The target was a PqqD family protein from unclassified Bacteroidota.

Target sequence: MIDSNLILHKNPYIVSKVIDNDYLLIPIVEETMDMNNIFGISDVGAFIWDNIDGNTSINEIINKVISEYEIDEDIASLDVNEFIKDCFSQNLLNEVSVE

Starting nanobody, numbered sequentially along the chain: QVQLVESGGGLVQAGGSLRLSCAVSGRTSGTYDMGWFRQAPGKEREFVAGIIFSGRNTYVADSAKGRFTISRDNAKNSVYLQMDSLKPEDTALYYCAAVRAYAFYFIDIEEDYAYWGQGTQVTVSS

Backbone model:
Amino acid sequence: MIDSNLILHKNPYIVSKVIDNDYLLIPIVEETMDMNNIFGISDVGAFIWDNIDGNTSINEIINKVISEYEIDEDIASLDVNEFIKDCFSQNLLNEVSVE
Amino acid sequence: QVQLVESGGGLVQAGGSLRLSCAVSGRTSGTYDMGWFRQAPGKEREFVAGIIFSGRNTYVADSAKGRFTISRDNAKNSVYLQMDSLKPEDTALYYCAAVRAYAFYFIDIEEDYAYWGQGTQVTVSS
């Protein structure tokens, strides 16, 4: 579904914070953190999120996950694609447009 | 599908120690954050400890802090709960549980865990 050559960037109205060792994604609504709609994310999810920078393709992120966690490409590809799909469903990511 | 099998439970005197193990198996060994929960007779199941896939962060419930240590060995697809200074109130059925990398979740919320073991009984006598 998602083209692995795509480059993504974060929704600028989402901030990430580590609170009590929990990695949280927190929407900003009217210049304040919306603590009623926070997202806790897994270890690998946090690593993927931190590598989404507007310059790194999905394929490159998959390779970074393989290297960081020493896991098979099949597992890394599944985890990255499903995390990105979930992020899109929650409006956490945007594609970088190229004409 | 992922299967979780706990072991290492048993009867121990107050002040004693036990080490619980949770073996993770399935068609593909994935990346999982893991938790231990326990349920005493007549009580709701409660969070005990959690560990992220890399093992770099661990979480221990206040009731077990300083006494229980969670660890993992990803080469063996196993998670461990070292329980020291056991008290009669630690008597419970202990479950391991798992969350895949692509889930939004909180480590101490049992409803966020997708996969559960059958449990291993820990009984601490006074």

All structures and outcomes here were computed by prediction, with nothing measured in the lab.

## Mutant 1

Together, D33K, F53Y and S54N made predicted affinity fall sharply. In the starting design, D33 and S54 hydrogen-bonded to target D43, and F53 lay against target Y69 and I71. Lysine might have suited the acidic D43, but the mutant could not be placed reliably, leaving the cause unresolved.

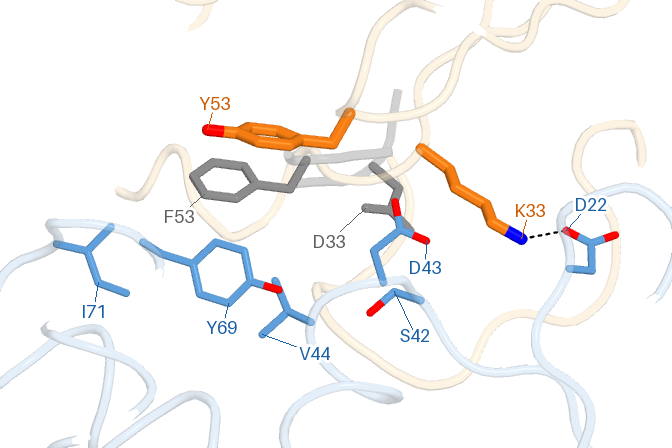
F53Y and D33K near target D43, Y69 and I71, with old side chains gray, new ones orange and target residues blue. Dashes in these pictures mark polar contacts in a single prediction; the text follows the consensus of the predictions, so the two can differ.

## Mutant 2

Y59K, F104K and Y105R were predicted to be neutral. Position 59 lost target N21, and K104 retained only F39 from a largely hydrophobic target patch. R105 kept the backbone bond to target G40 and added a hydrogen bond to S42. Extra positive charge near an acidic target may have offset the lost packing.

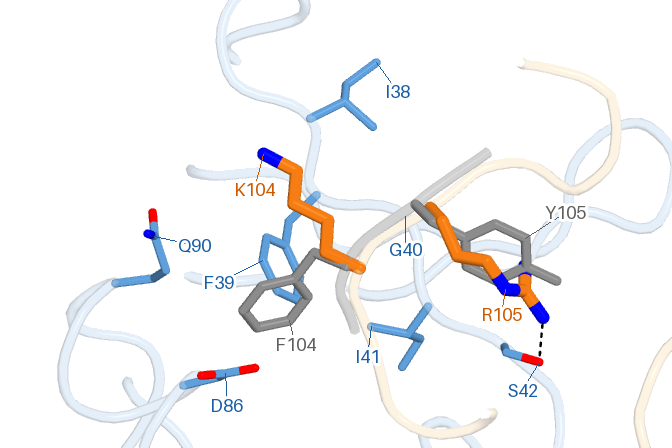
F104K and Y105R beside target F39, G40, I41 and S42.

## Mutant 3

I107T badly underperformed the incumbent in silico and yielded no trustworthy pose. I107 had no stable contact with the target, so the interface offered no explanation. Its hydrophobic side chain may have supported the shape of CDR3.

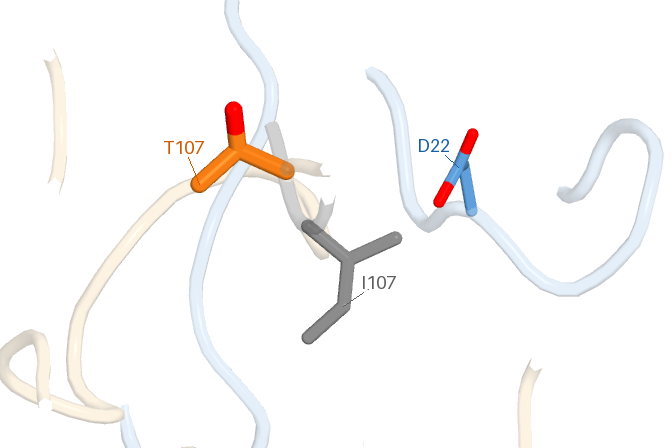
I107T near target D22, with the mutant overlaid on the incumbent's pose.

## Mutant 4

The combination of S29H, F53L and F104Y was predicted to be strongly deleterious. S29 had only grazed target I75, whereas both phenylalanines had covered nonpolar surface. A hydroxyl at 104 may have fitted poorly near target F39, I41 and L92, but the pose was too uncertain to tell.

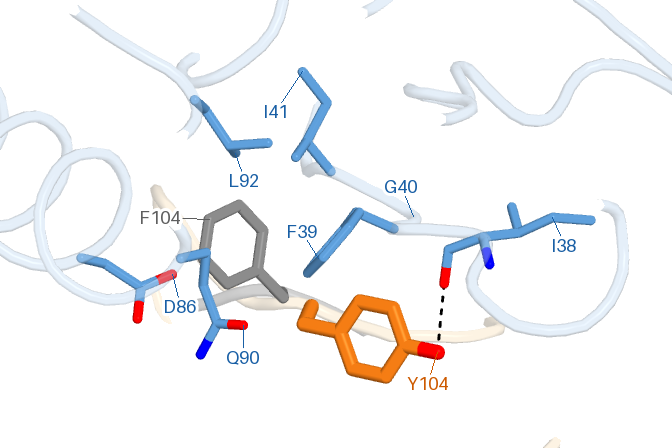
F104Y with target F39, I41, D86 and L92.

## Mutant 5

Predicted affinity fell steeply with I52A, F53R and F104Y, again without a dependable pose. Alanine shortened a side chain that had rested on target D43, and arginine put charge where F53 had met target Y69 and I71. F104Y recurred from mutant 4, but so did a change at 53.

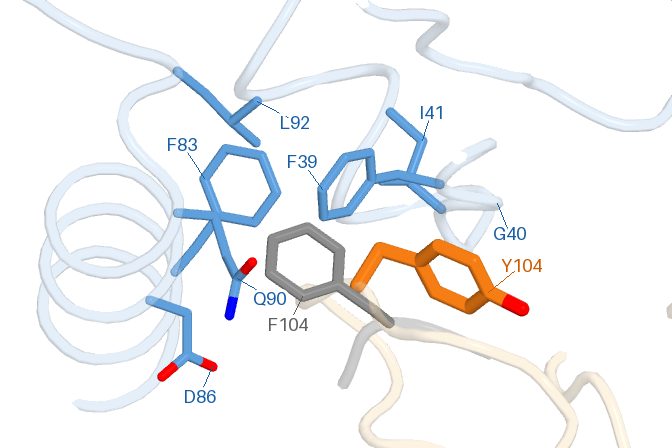
F104Y with target F39, I41, F83 and L92.

## Mutant 6

D33Q with S54P performed far below the incumbent in silico, and its placement was unreliable. Both original residues had hydrogen-bonded to target D43. Proline has neither serine's hydroxyl nor a backbone NH, a plausible cost, though the glutamine may also have contributed.

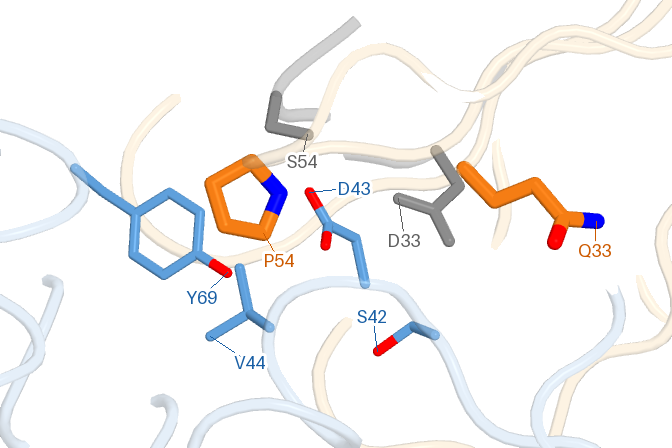
S54P and D33Q near target S42, D43 and Y69, overlaid on the incumbent's pose.

## Mutant 7

With T31I and R100F, predicted affinity rose sharply, and this mutant became the incumbent. I31 still lay against target V44 and I71 and bonded to D79 through its backbone, having lost threonine's hydroxyl. R100 had brushed target S42, L78 and D79, while F100 made no lasting contact. F53 also lost target Y69, and S54 a bond to D43, so the contacts did not explain the gain.

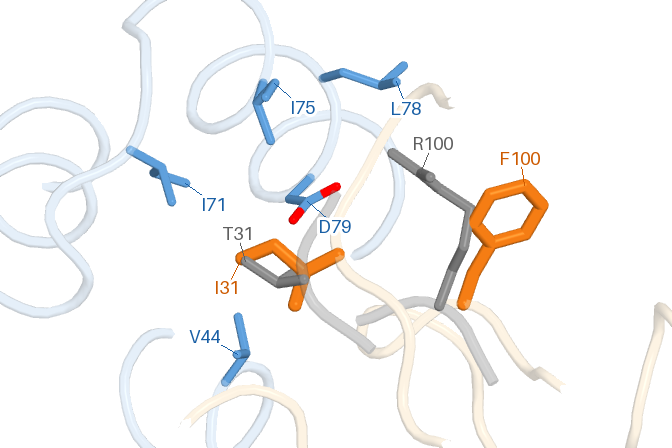
T31I and R100F near target V44, I71, L78 and D79.

## Mutant 8

S54N plus A101P was predicted to be highly deleterious and left the pose unresolved. S54 had only skimmed target D43 in the incumbent, but A101 had touched target V44 and bonded to S42 through its backbone. Proline could have disrupted that bond or bent CDR3, although S54N had also appeared in the poorly performing mutant 1.

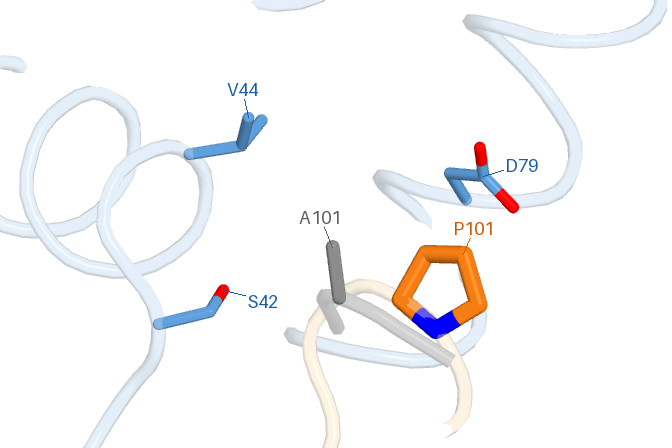
A101P beside target S42, V44 and D79.

## Mutant 9

Y102H, F104L and Y105N together underperformed by a wide margin in silico. H102 gained a hydrogen bond to target D79 but lost F83, and L104 kept only target D86. N105 preserved the backbone bond to target G40 but left S42. Small gains elsewhere apparently could not repay shrinking three aromatic side chains at once.

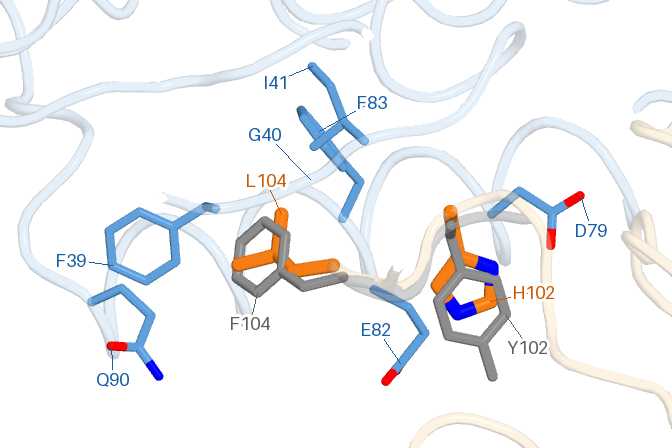
F104L and Y102H with target F39, I41, D79 and F83.

## Mutant 10

G30D and Y59D caused a large fall in predicted affinity. D30 placed a carboxylate near target D79, and neighboring I31 lost its bond to that residue and its contact with V44. D59 gave up tyrosine's hold on target N21, merely grazing it and D20. Repulsion from the acidic surface was a likely cause.

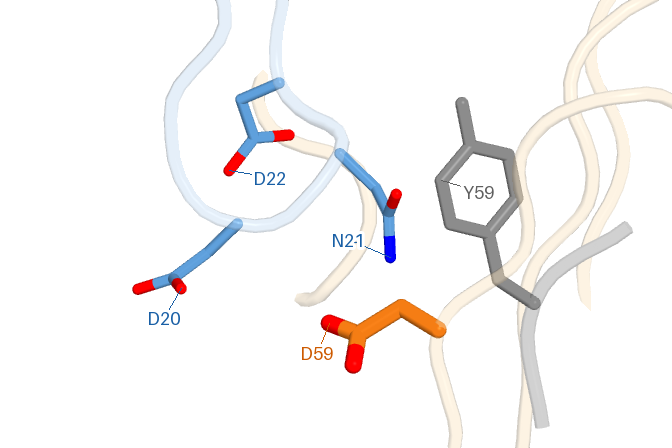
Y59D near target D20, N21 and D22.

## Mutant 11

The reversion I31T outperformed the incumbent in silico and replaced it. Threonine lost contact with target V44 but bonded to D79 through both hydroxyl and backbone, which probably suited this partly polar site. F53 also regained target Y69. Only R100F now differed from the start, so that change accounted for the net gain, perhaps by stabilizing CDR3.

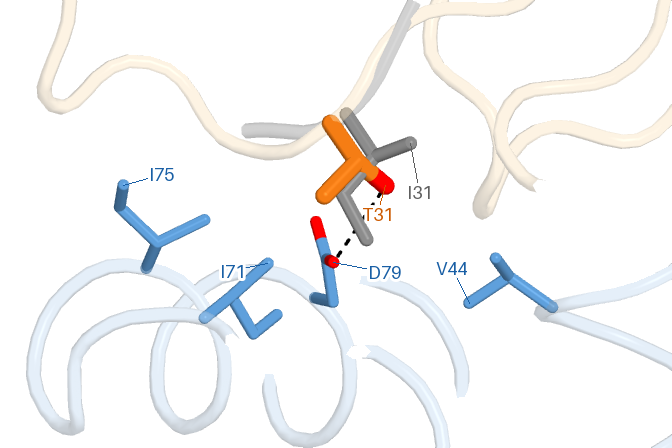
I31T with target V44, I71 and D79.

## Mutant 12

Predicted affinity dropped markedly with R27Y, G30N and Y102E. Position 27 stayed clear of the target, while N30 gained contact with target L78 and a hydrogen bond to D79. E102 still lay against target D79, E82 and F83, but brought negative charge to two acids. That repulsion was plausible as a cause, as was losing glycine's flexibility at 30.

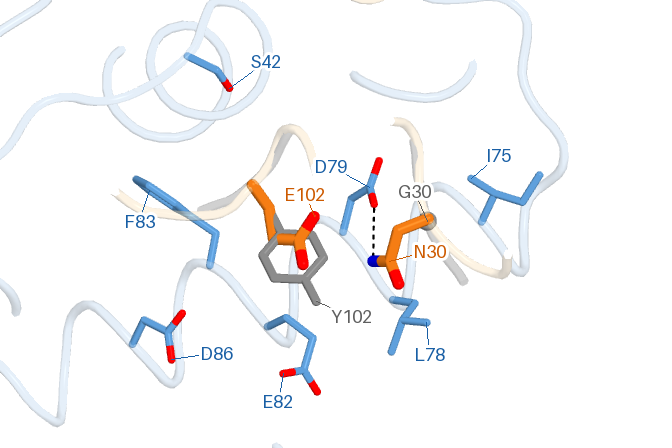
Y102E and G30N near target L78, D79, E82 and F83.

## Mutant 13

Y59Q alone was predicted to be neutral and was not retained. Glutamine lost tyrosine's packing and hydrogen bond at target N21 and only brushed D22, suggesting that those contacts had contributed little.

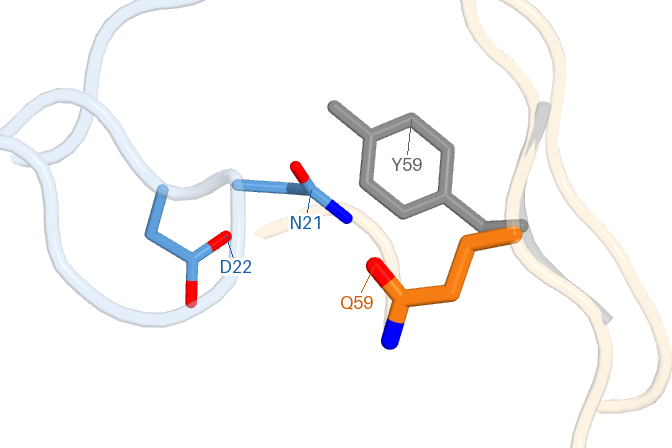
Y59Q beside target N21 and D22.

## Mutant 14

I52Y, Y59Q and A101S were jointly predicted to be beneficial, and all three were carried forward. I52 had touched only target D43, whereas the larger Y52 also reached Y23 and S42. Q59 hydrogen-bonded to target D22 and the N21 backbone. S101 kept target V44 and restored the backbone bond to S42, absent in the incumbent.

Nearby, F53 gained target V44 and S54 a backbone bond to D43, while D33 and R56 each lost a polar contact. Since Y59Q alone had been neutral, the gain probably required at least one other change.

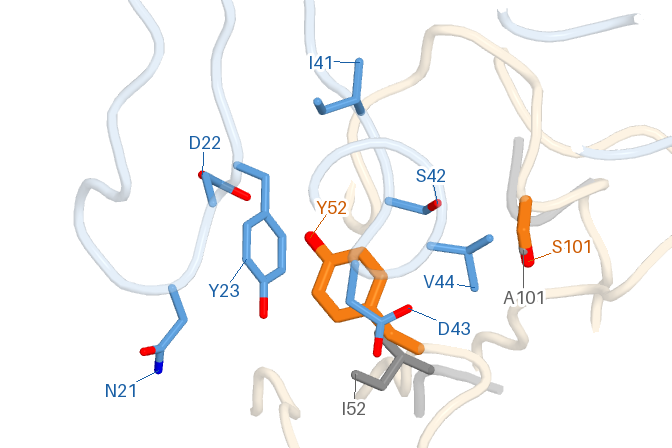
I52Y and A101S with target Y23, S42, D43 and V44.

## Mutant 15

S54T left predicted affinity essentially unchanged, so serine stayed. Threonine lost the backbone bond to target D43 but kept the side-chain bond and the contact with Y69. A small hydroxyl-bearing residue appeared sufficient.

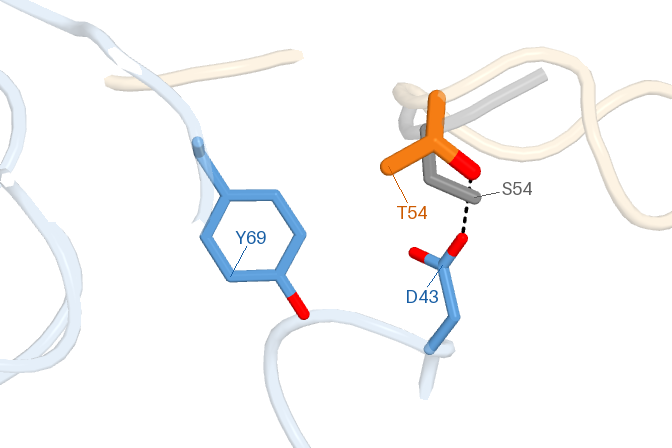
S54T beside target D43 and Y69.

## Mutant 16

S29G matched the incumbent in silico without displacing it. Serine had skimmed target L78, and glycine skimmed I75 and L78, consistent with a peripheral position.

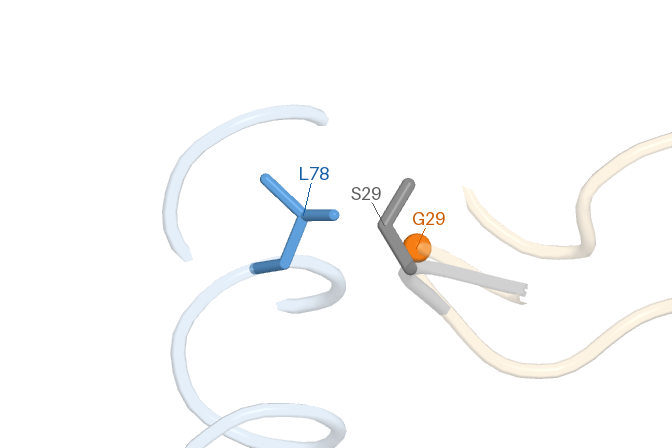
S29G near target L78.

## Mutant 17

F53L, F104I and I107F were predicted to be neutral as a set and were not kept. L53 held target V44 and Y69 but lost I71, and I104 retained only target F39 and D86. F107 lost isoleucine's glancing contact with target D22. All three positions stayed hydrophobic, which may explain why reduced contact cost so little.

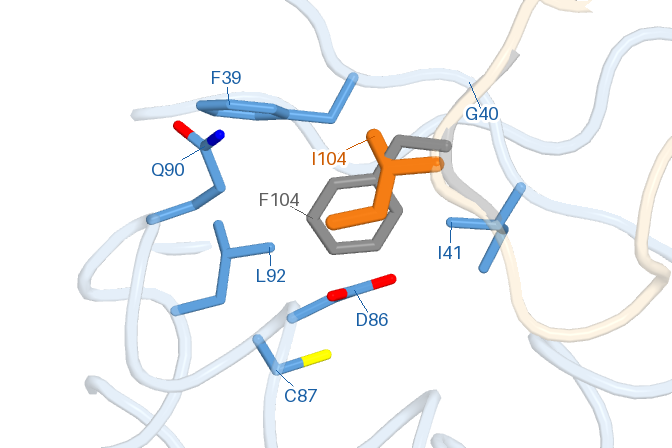
F104I with target F39, I41, D86 and L92.

## Mutant 18

Y52R neither raised nor lowered predicted affinity appreciably, and tyrosine remained. Arginine lost target Y23 but formed a salt bridge with D22 and a bond to the N21 backbone. Binder N57 and Q59 lost their own bonds to that backbone, and S54 lost one to target D43, so gains and losses may have canceled.

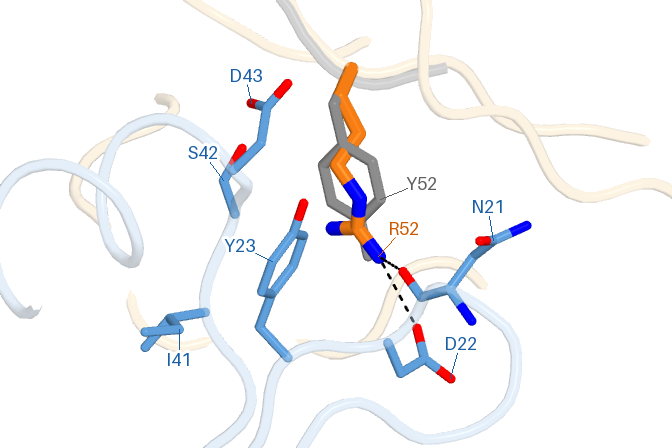
Y52R with target N21, D22, Y23 and D43.

## What the predictions favored

The best design was mutant 14, carrying I52Y, Y59Q, R100F and A101S. It far outperformed the start in silico, with a confidently modelled interface.

Final sequence: QVQLVESGGGLVQAGGSLRLSCAVSGRTSGTYDMGWFRQAPGKEREFVAGIYFSGRNTQVADSAKGRFTISRDNAKNSVYLQMDSLKPEDTALYYCAAVFSYAFYFIDIEEDYAYWGQGTQVTVSS

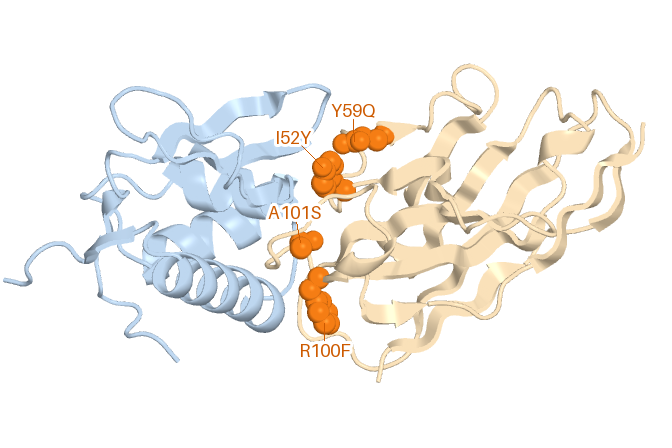
The final complex, with the target pale blue, the binder pale orange and side chains differing from the start as orange spheres.

The predictions favored hydrogen-bonding partners for the target's acids: threonine at binder 31 for D79, and serine or threonine at 54 for D43. Binder R56 paired with target E68. A long side chain at 52, tyrosine or arginine, covered target S42 and D43, while a hydrophobic residue at 53 met V44 and Y69.

In CDR3, the backbones of 101 and 105 bonded to target S42 and G40, and Y102 covered target D79, E82 and F83. F104 made broad contacts around target F39, yet isoleucine and lysine were tolerated in combinations. Phenylalanine at 100 and a large hydrophobic residue at 107 were favored despite little target contact.

The clearest single change to avoid was I107T. Mutants with added acids at 30, 59 or 102, proline at 54 or 101, S54N, F104Y or a replacement for D33 also fared poorly, although each carried several changes, so those warnings remained tentative.